# A nanobody against a Rhodohalobacter histidine phosphatase family protein

The starting design is a nanobody (VHH) that has no reliably predicted way of sitting on its target, a histidine phosphatase family protein from Rhodohalobacter sp. Every structure and binding outcome here is computed; nothing is measured.

Target sequence: MKKKILIMRHAKSSWSDEKLRDFDRPLNSRGEKDAPKMGRYLKEMGIIPDQIFSSPAERAKLTTLAVAKELGMDSVAIRWDEELYFGNPMAYLNAIRSADQDSSVVMTVGHNPMSAEIMSALSLQSFTHQVPTAALACFEADVENWKDIKQSGCKLLWIVSPKDI

Starting nanobody: QVQLVESGGGLVQAGGSLRLSCAASGFSIRFHVMWWYRQAPGKEREWVAAISNNGALTWYADSVKGRFTISRDNAKNTVYLQMNSLKPEDTAVYYCNVDLFTGGGDTVDYWGQGTQVTVSA

Here is the predicted structure of the unmutated complex.
């Protein structure tokens, strides 16, 4: 059974309040527009995640909530994972491997450079390109169980950013 | 009905060039990564090149990097493979490929019939 993996970098954040911790930085006005736009794209494509693993940092959380709202998703489908905030792409792969076996579509929402690194790690060939804010990529894996997702074992179906749609 | 039709193959001497085309119908390529693969006699099918939905990103197998260029014209629903500095080891049937959603969450691989490229010494 083929599985789908969505990788999203959070939408554009604000630097306007210098007193905020990095973890607490929210979206800026561009990011507030882009996040729901990417959710509407998924809705148009007919792709609704069964589970979302998201960094709990404010900018990723706001991105995730905007996408989920556009898709009509129940909040129980979202797992907040602090390891996605730290600079380790293995945390993303581990989250994907931990998906419920009934899930067909899994999504991560996180940060660069880890978003770019996990996209490269999943690909059948080198993926070294820039990953702008709110970029969204869809990979396909032909495995029986989520735990069997391997590096270099997935095929990129598409990748878009807000300006592409 | 989804179809991929490759063309542009033929016989060419080493060092020569060919341009392959893949005309798609029954779906719009603008939403998909498009792929070229090839299969030499007695060998497994191998990927050659891929191009992102808007053409901004391209990927190549090491064996063809610097010699082959993938491109797309979404308005014509066509993908191209420009092959330069051809070598006898490039001899193969070349296939265009895409994976499409069928509804219900699965994808189906679509392949063209292929076009033969033969590179003589």
């Amino acid at each position: 059974m083929k599985k789908k993996i969505l990788i999203m970098r959070h939408a554009k954040s604000s630097w306007s309040d210098e007193k905020l911790r990095d973890f607490d930085r929210p979206l800026n006005s561009r990011g507030e527009k882009d996040a729901p736009k990417m959710g509407r794209y998924l809705k148009e494509m007919g792709i609704i995640p069964d589970q979302i693993f998201s960094s709990p940092a404010e900018r990723a959380k706001l991105t995730t909530l905007a996408v989920a709202k556009e898709l009509g998703m129940d909040s129980v489908a979202i797992r907040w994972d602090e390891e996605l905030y730290f600079g380790n792409p293995m945390a993303y792969l581990n989250a994907i491997r931990s998906a419920d076996q009934d899930s067909s579509v899994v999504m991560t929402v996180g940060h660069n450079p880890m978003s770019a690194e996990i996209m490269s790690a999943l690909s059948l060939q080198s993926f070294t390109h820039q990953v702008p804010t709110a970029a969204l990529a869809c990979f396909e894996a032909d495995v029986e169980n989520w735990k069997d997702i391997k590096q270099s074992g997935c095929k990129l179906l598409w990748i878009v950013s807000p300006k592409d749609i | 009905q989804v179809q991929l039709v490759e063309s542009g193959g033929g016989l060419v001497q080493a060092g020569g060039s060919l341009r392959l085309s893949c005309a798609a119908s029954g779906f719009s390529i603008r939403f998909h990564v498009m792929w070229w693969y090839r299969q030499a006699p007695g060998k497994e099918r191998e990927w050659v090149a891929a191009i992102s939905n808007n053409g901004a990103l391209t990927w190549y197998a090491d064996s063809v990097k610097g010699r082959f260029t993938i491109s797309r014209d979404n308005a014509k629903n066509t993908v191209y493979l420009q092959m330069n500095s051809l070598k006898p080891e490039d001899t193969a049937v070349y296939y265009c490929n895409v994976d499409l959603f069928t509804g219900g969450g699965d994808t189906v691989d679509y392949w063209g019939q292929g076009t033969q490229v033969t590179v003589s010494a």

Numbering is sequential along each chain, not by an antibody scheme. Residues belong to the nanobody unless marked as the target's. Each design is compared with the parent, the best design so far.

## The CDR2 and CDR3 loops

Q: Should I expect S52R to boost binding?

A: No, expect a decline. Neither the small serine nor the long, charged arginine gives this CDR2 position a dependable placement, so contacts offer no explanation. The parent stays.

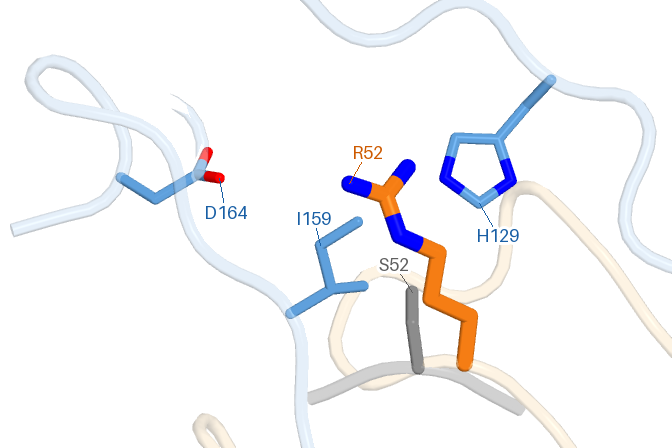
S52R near target H129, I159 and D164, with the old side chain gray, the new one orange and target residues blue. Here and below, any dashes link polar atoms that lie close in one sampled model; a bond that most other predictions lack is treated as absent in the text.

Q: What does N97I do to binding?

A: It weakens predicted binding. A polar CDR3 amide becomes a branched hydrocarbon, but the complex is unsettled either way and the cause is unclear. The edit is dropped.

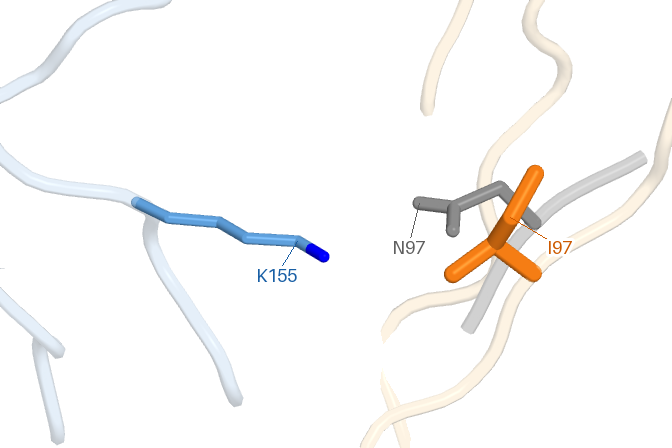
N97I beside target K155.

Q: Is binding diminished in the N54Q/L57Q/N97G/F101H variant?

A: Yes, in the prediction. These edits make CDR2 and CDR3 less hydrophobic at 57 and 101, but without a trustworthy pose none can be blamed. The parent stays.

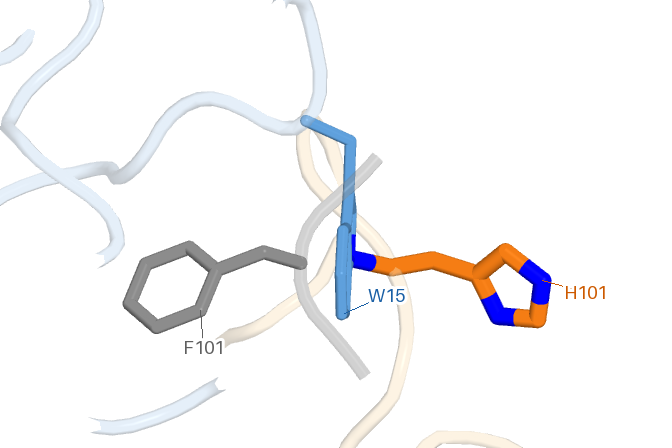
F101H with target W15, the old binder laid onto the new pose.

Q: Should I expect G104R to boost binding?

A: Yes, a boost is likely. The nanobody now takes a defined position, although the CDR3 arginine only grazes target G46, too little to explain the gain. Replacing glycine may restrict the loop's flexibility. This becomes the parent.

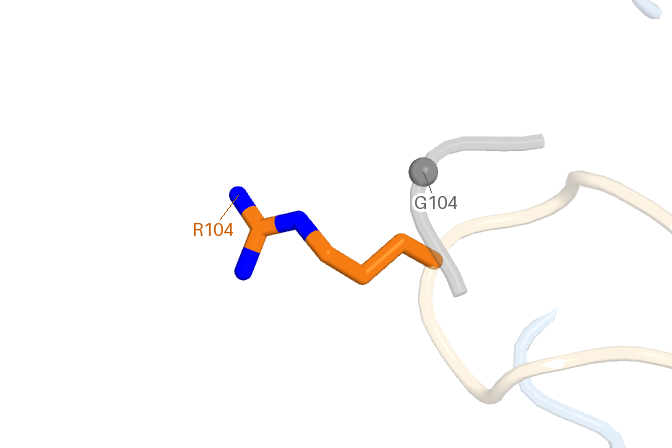
G104R, with no target residue close enough to be drawn.

## The target's C-terminal strand and helix

Q: What does V33M/N53G/D99P do to binding?

A: It greatly weakens predicted binding, and the pose becomes uncertain. In the parent, CDR1's V33 lies against target L156, L157 and W158, pairing backbone to backbone with L157. N53 hydrogen-bonds to the target's I159 backbone, and D99 forms a salt bridge with target K155. Disturbing so much of the hold on one strand probably explains the loss. The parent stays.

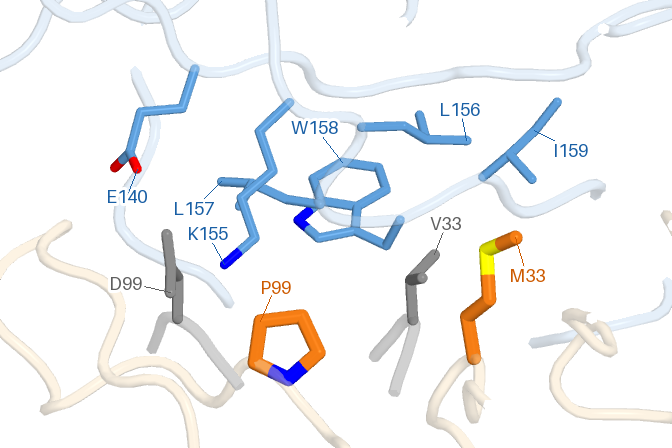
V33M and D99P with target E140 and the strand from K155 to I159.

Q: Is binding diminished in the N54R variant?

A: Yes, it is predicted to fall. N54 hydrogen-bonds to target D164. Arginine might seem a natural partner for that acid, yet the pose is lost, perhaps because it is too long for this spot. The edit is dropped.

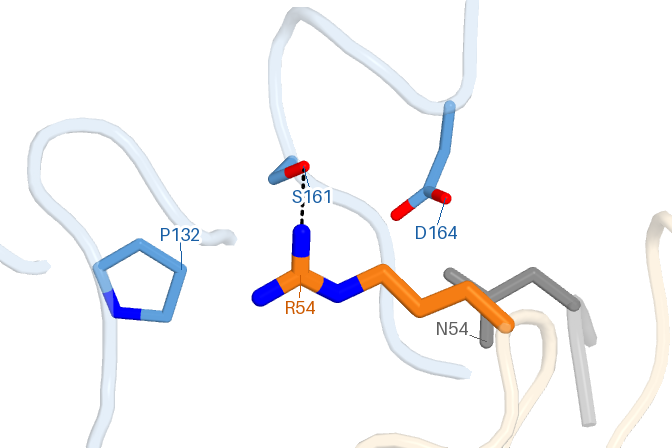
N54R near target P132, S161 and D164.

Q: Should I expect R30F/F31Y/N53P/D109R to boost binding?

A: No, expect a steep decline, with no settled pose. R30 and F31 in CDR1 have only marginal contacts to lose. Proline, however, cannot donate N53's hydrogen bond to the target's I159 backbone, and D109R reverses the charge that pairs with target K2. Either could contribute. The parent stays.

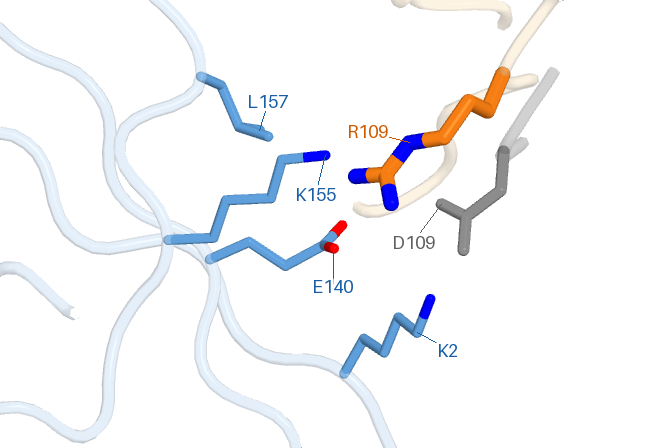
D109R with target K2, E140, K155 and L157.

Q: What does S52T do to binding?

A: It weakens predicted binding. S52 just brushes target I159, yet an added methyl group leaves the pose uncertain. Since arginine also fares poorly, this position may have little spare room. Serine stays.

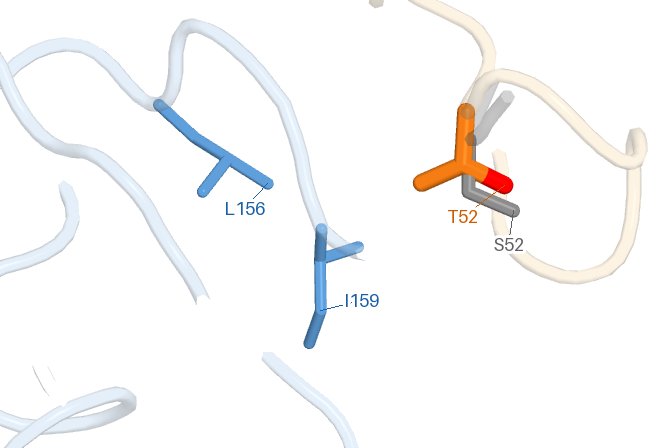
S52T beside target L156 and I159.

Q: Is binding diminished in the H32N/A56T/L57W/D99A variant?

A: No, it is predicted to improve. Leucine 57 rests against target F127 and H129, whereas the broader tryptophan covers target H129, P132, I159 and V160. T56 adds a hydrogen bond to target D164 where alanine had no lasting contact. A99 gives up the salt bridge but still touches target K155, and it removes an acid near target E140. N32, like histidine, makes only faint contact. Wider coverage and less repulsion are plausible contributors, though neither is isolated. This becomes the parent.

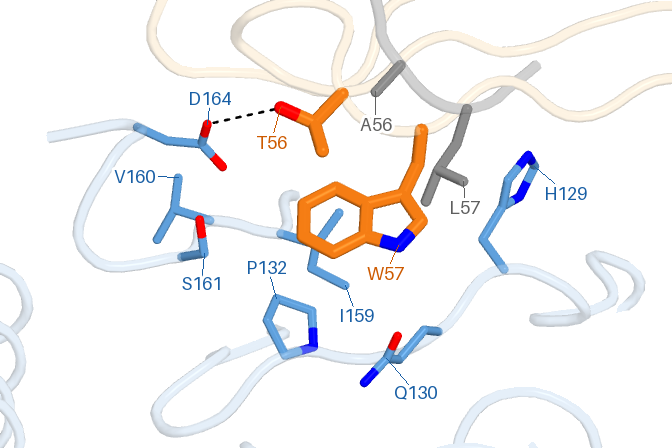
L57W and A56T with target H129, P132, I159, V160 and D164.

## CDR1 and the surface around target M45

Q: Should I expect N32W/N54G/F101Q to boost binding?

A: Yes, a boost is likely. Where N32 skims the surface, tryptophan settles against target M45, L157 and W158, a hydrophobic patch suited to a large ring. G54 loses a hydrogen bond to the target's D164 backbone. Q101 trades phenylalanine's packing against target K4 and I47 for a hydrogen bond to K4. W32 is a plausible source of the gain, but it is not tested alone. All three edits carry forward.

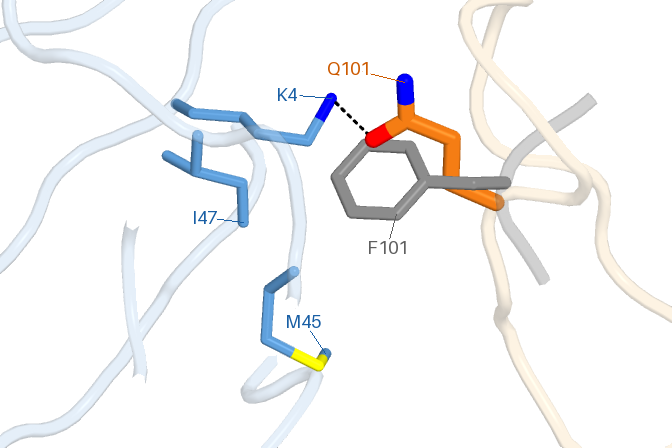
F101Q with target K4, M45 and I47.

Q: What does F31Y/W32Y/V33I/D109G do to binding?

A: It sharply weakens predicted binding. Y31 gains packing along the target helix and a hydrogen bond to target E44. But Y32 loses tryptophan's contacts, I33 lacks the backbone bond to target L157, and G109 gives up a salt bridge, now with target K155. These losses apparently outweigh the gain. The parent stays.

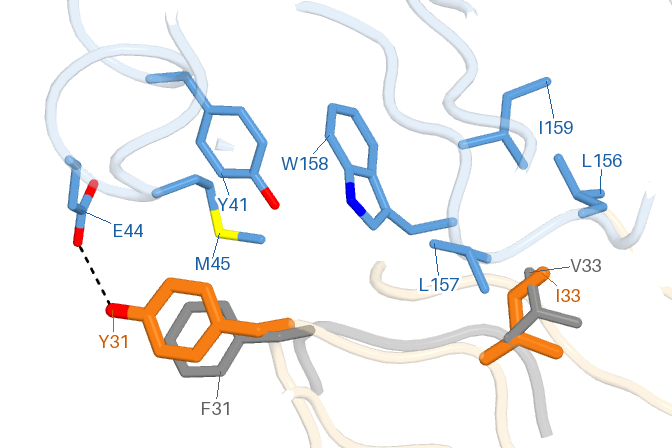
V33I and F31Y with target Y41, E44, M45 and L156 to I159.

Q: Is binding diminished in the V33I/D106R/D109E variant?

A: Yes, a drop is predicted. Here I33 keeps both valine's packing and its backbone bond. R106 loses a faint contact with target M1 and K2, and the longer E109 only grazes target K155. The missing salt bridge is a reasonable suspect, suggesting that reach matters as well as charge. The parent stays.

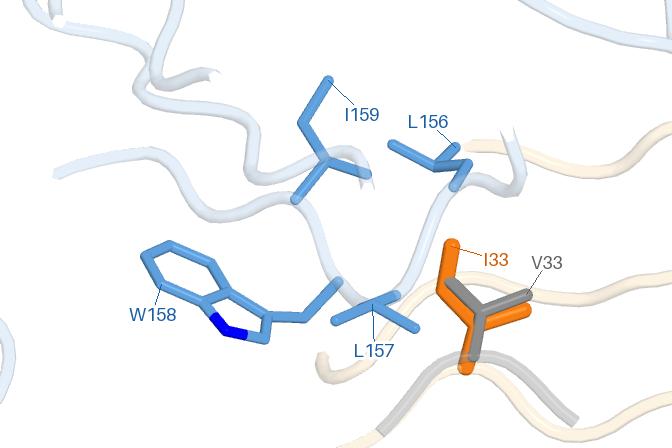
V33I against target L156, L157, W158 and I159.

## CDR3 and the rim of the interface

Q: Should I expect T107S to boost binding?

A: Yes, a boost is likely. Serine keeps threonine's hydrogen bond to target E140 and its contact with target L157, while its backbone bond switches from target K2 to E140. R104 now forms a salt bridge with target D50 and a hydrogen bond to the target's I48 backbone. Removing a methyl group seems to let the loop seat better. This becomes the parent.

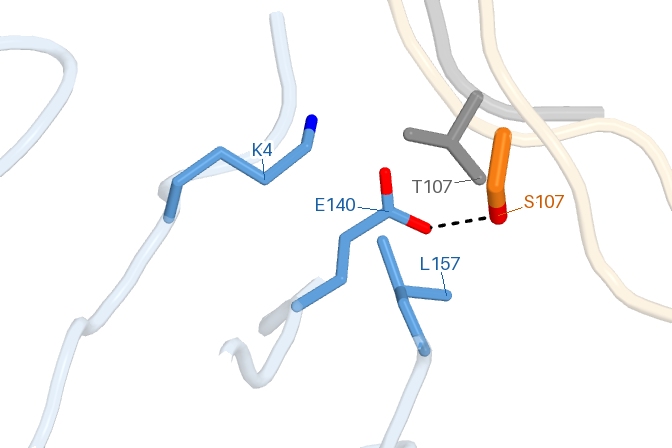
T107S with target K4, E140 and L157.

Q: What does F31Y do to binding?

A: Nothing notable; predicted binding holds about steady. Tyrosine hydrogen-bonds to target E44 and leans on target M45, which phenylalanine only brushes. Water may compete for that bond, leaving little net gain. The parent keeps F31.

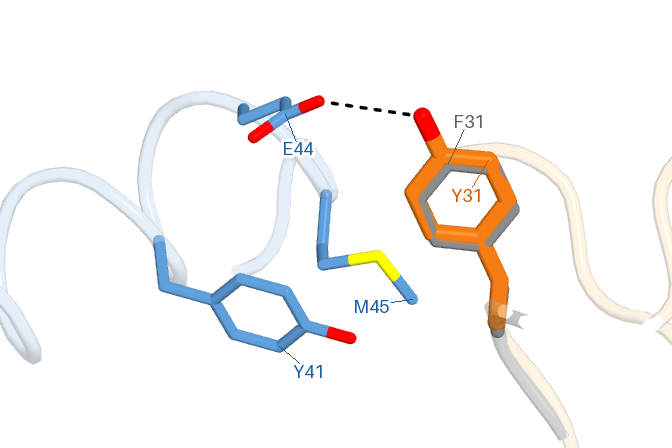
F31Y beside target Y41, E44 and M45.

Q: Is binding diminished in the Q101F variant?

A: No, the model has it enhanced. In this parent, glutamine rests only against target L157. The restored phenylalanine also reaches target K4 and I47, so a nonpolar ring appears to fill the site better. This suggests that the earlier F101Q was carried along by its companion edits. This becomes the parent.

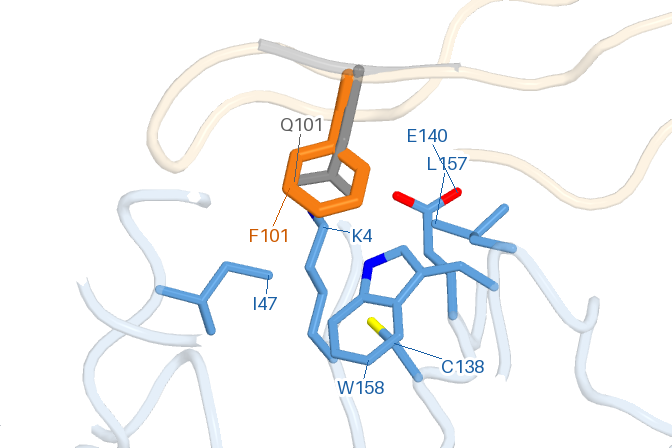
Q101F with target K4, I47, C138, E140, L157 and W158.

## The aromatic contacts

Q: Should I expect W32R/A99Y/F101W to boost binding?

A: No, expect a decline. R32 loses tryptophan's contact with target M45 and W158. Y99 adds contact with target L157, but the larger W101 leaves target K4 and I47 and lies against target L157 and W158. V33 also loses its backbone bond to the strand, hinting that the new side chains shift the fit. The parent stays.

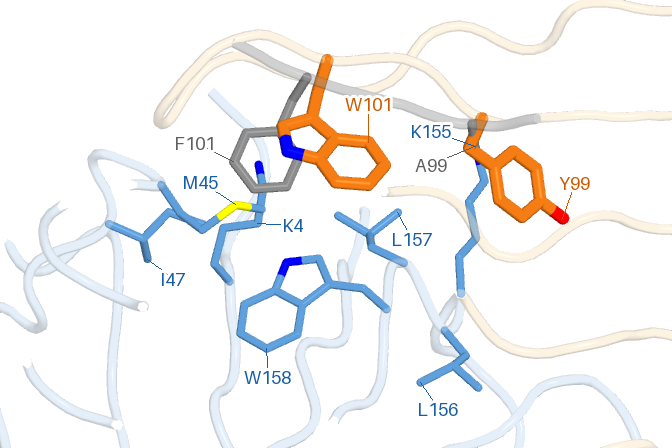
F101W and A99Y with target K4, M45, I47 and K155 to W158.

Q: What does W32N/V33T/T56A/W57L do to binding?

A: It severely weakens predicted binding. N32 makes no lasting contact, and L57 retains only target P132 and I159 from tryptophan's wide footprint. T33 bonds to the target's I159 backbone instead of pairing with target L157, while A56 still reaches target D164 through its backbone. Losing both large rings along with the strand pairing probably accounts for much of the drop. The parent stays.

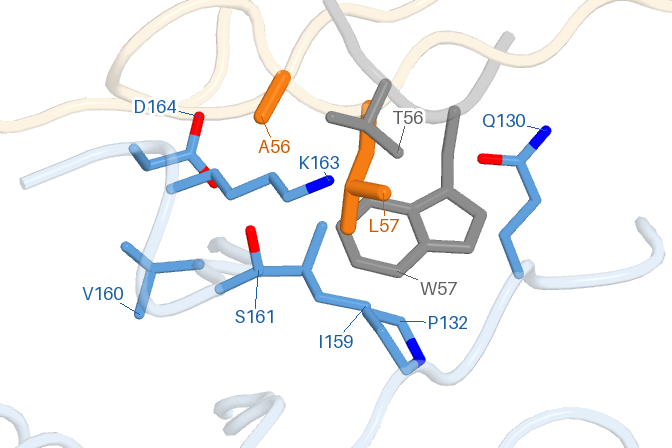
W57L and T56A with target Q130, P132, I159, V160, K163 and D164.

## The whole interface

The best design is the one made by Q101F. It differs from the start by H32W/N54G/A56T/L57W/D99A/G104R/T107S, has a confidently modelled interface, and is predicted to bind far better.

Final nanobody: QVQLVESGGGLVQAGGSLRLSCAASGFSIRFWVMWWYRQAPGKEREWVAAISNGGTWTWYADSVKGRFTISRDNAKNTVYLQMNSLKPEDTAVYYCNVALFTGRGDSVDYWGQGTQVTVSA

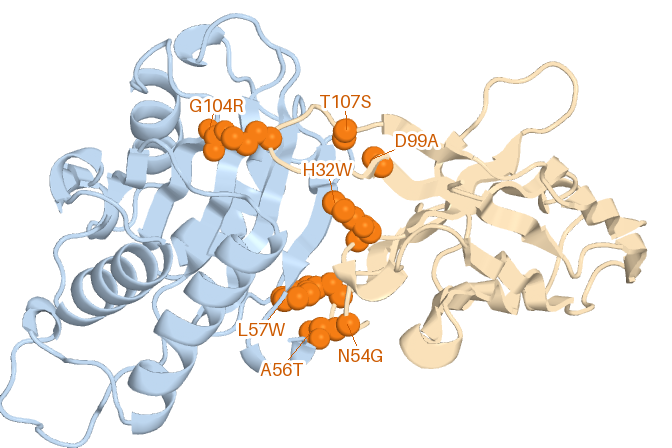
The final complex, with the target pale blue, the binder pale orange and the side chains that differ from the start as orange spheres.

The predictions favor a binder anchored on the target strand from K155 to V160. V33 pairs with its backbone, and N53 donates a hydrogen bond to it. Large rings flank this anchor: W32 against target M45 and W158, W57 across target H129, P132, I159 and V160, and F101 between target K4, I47 and L157. The unedited W35 and W59 cover target F127. Of these ring choices, only F101 is supported by a single edit.

Around the edge, the predictions favor a small hydroxyl at 107 for target E140 and arginine at 104 for target D50. With less direct evidence, they favor threonine at 56 for target D164, aspartate at 109 for target K155, and a small neutral residue at 99.

They argue against enlarging S52, arginine at 54 and isoleucine at 97. Designs that replace W32, W57, N53 or D109 also fare worse, though always with other edits present. An extra hydrogen bond at the rim, as Y31 makes, need not bring any predicted gain.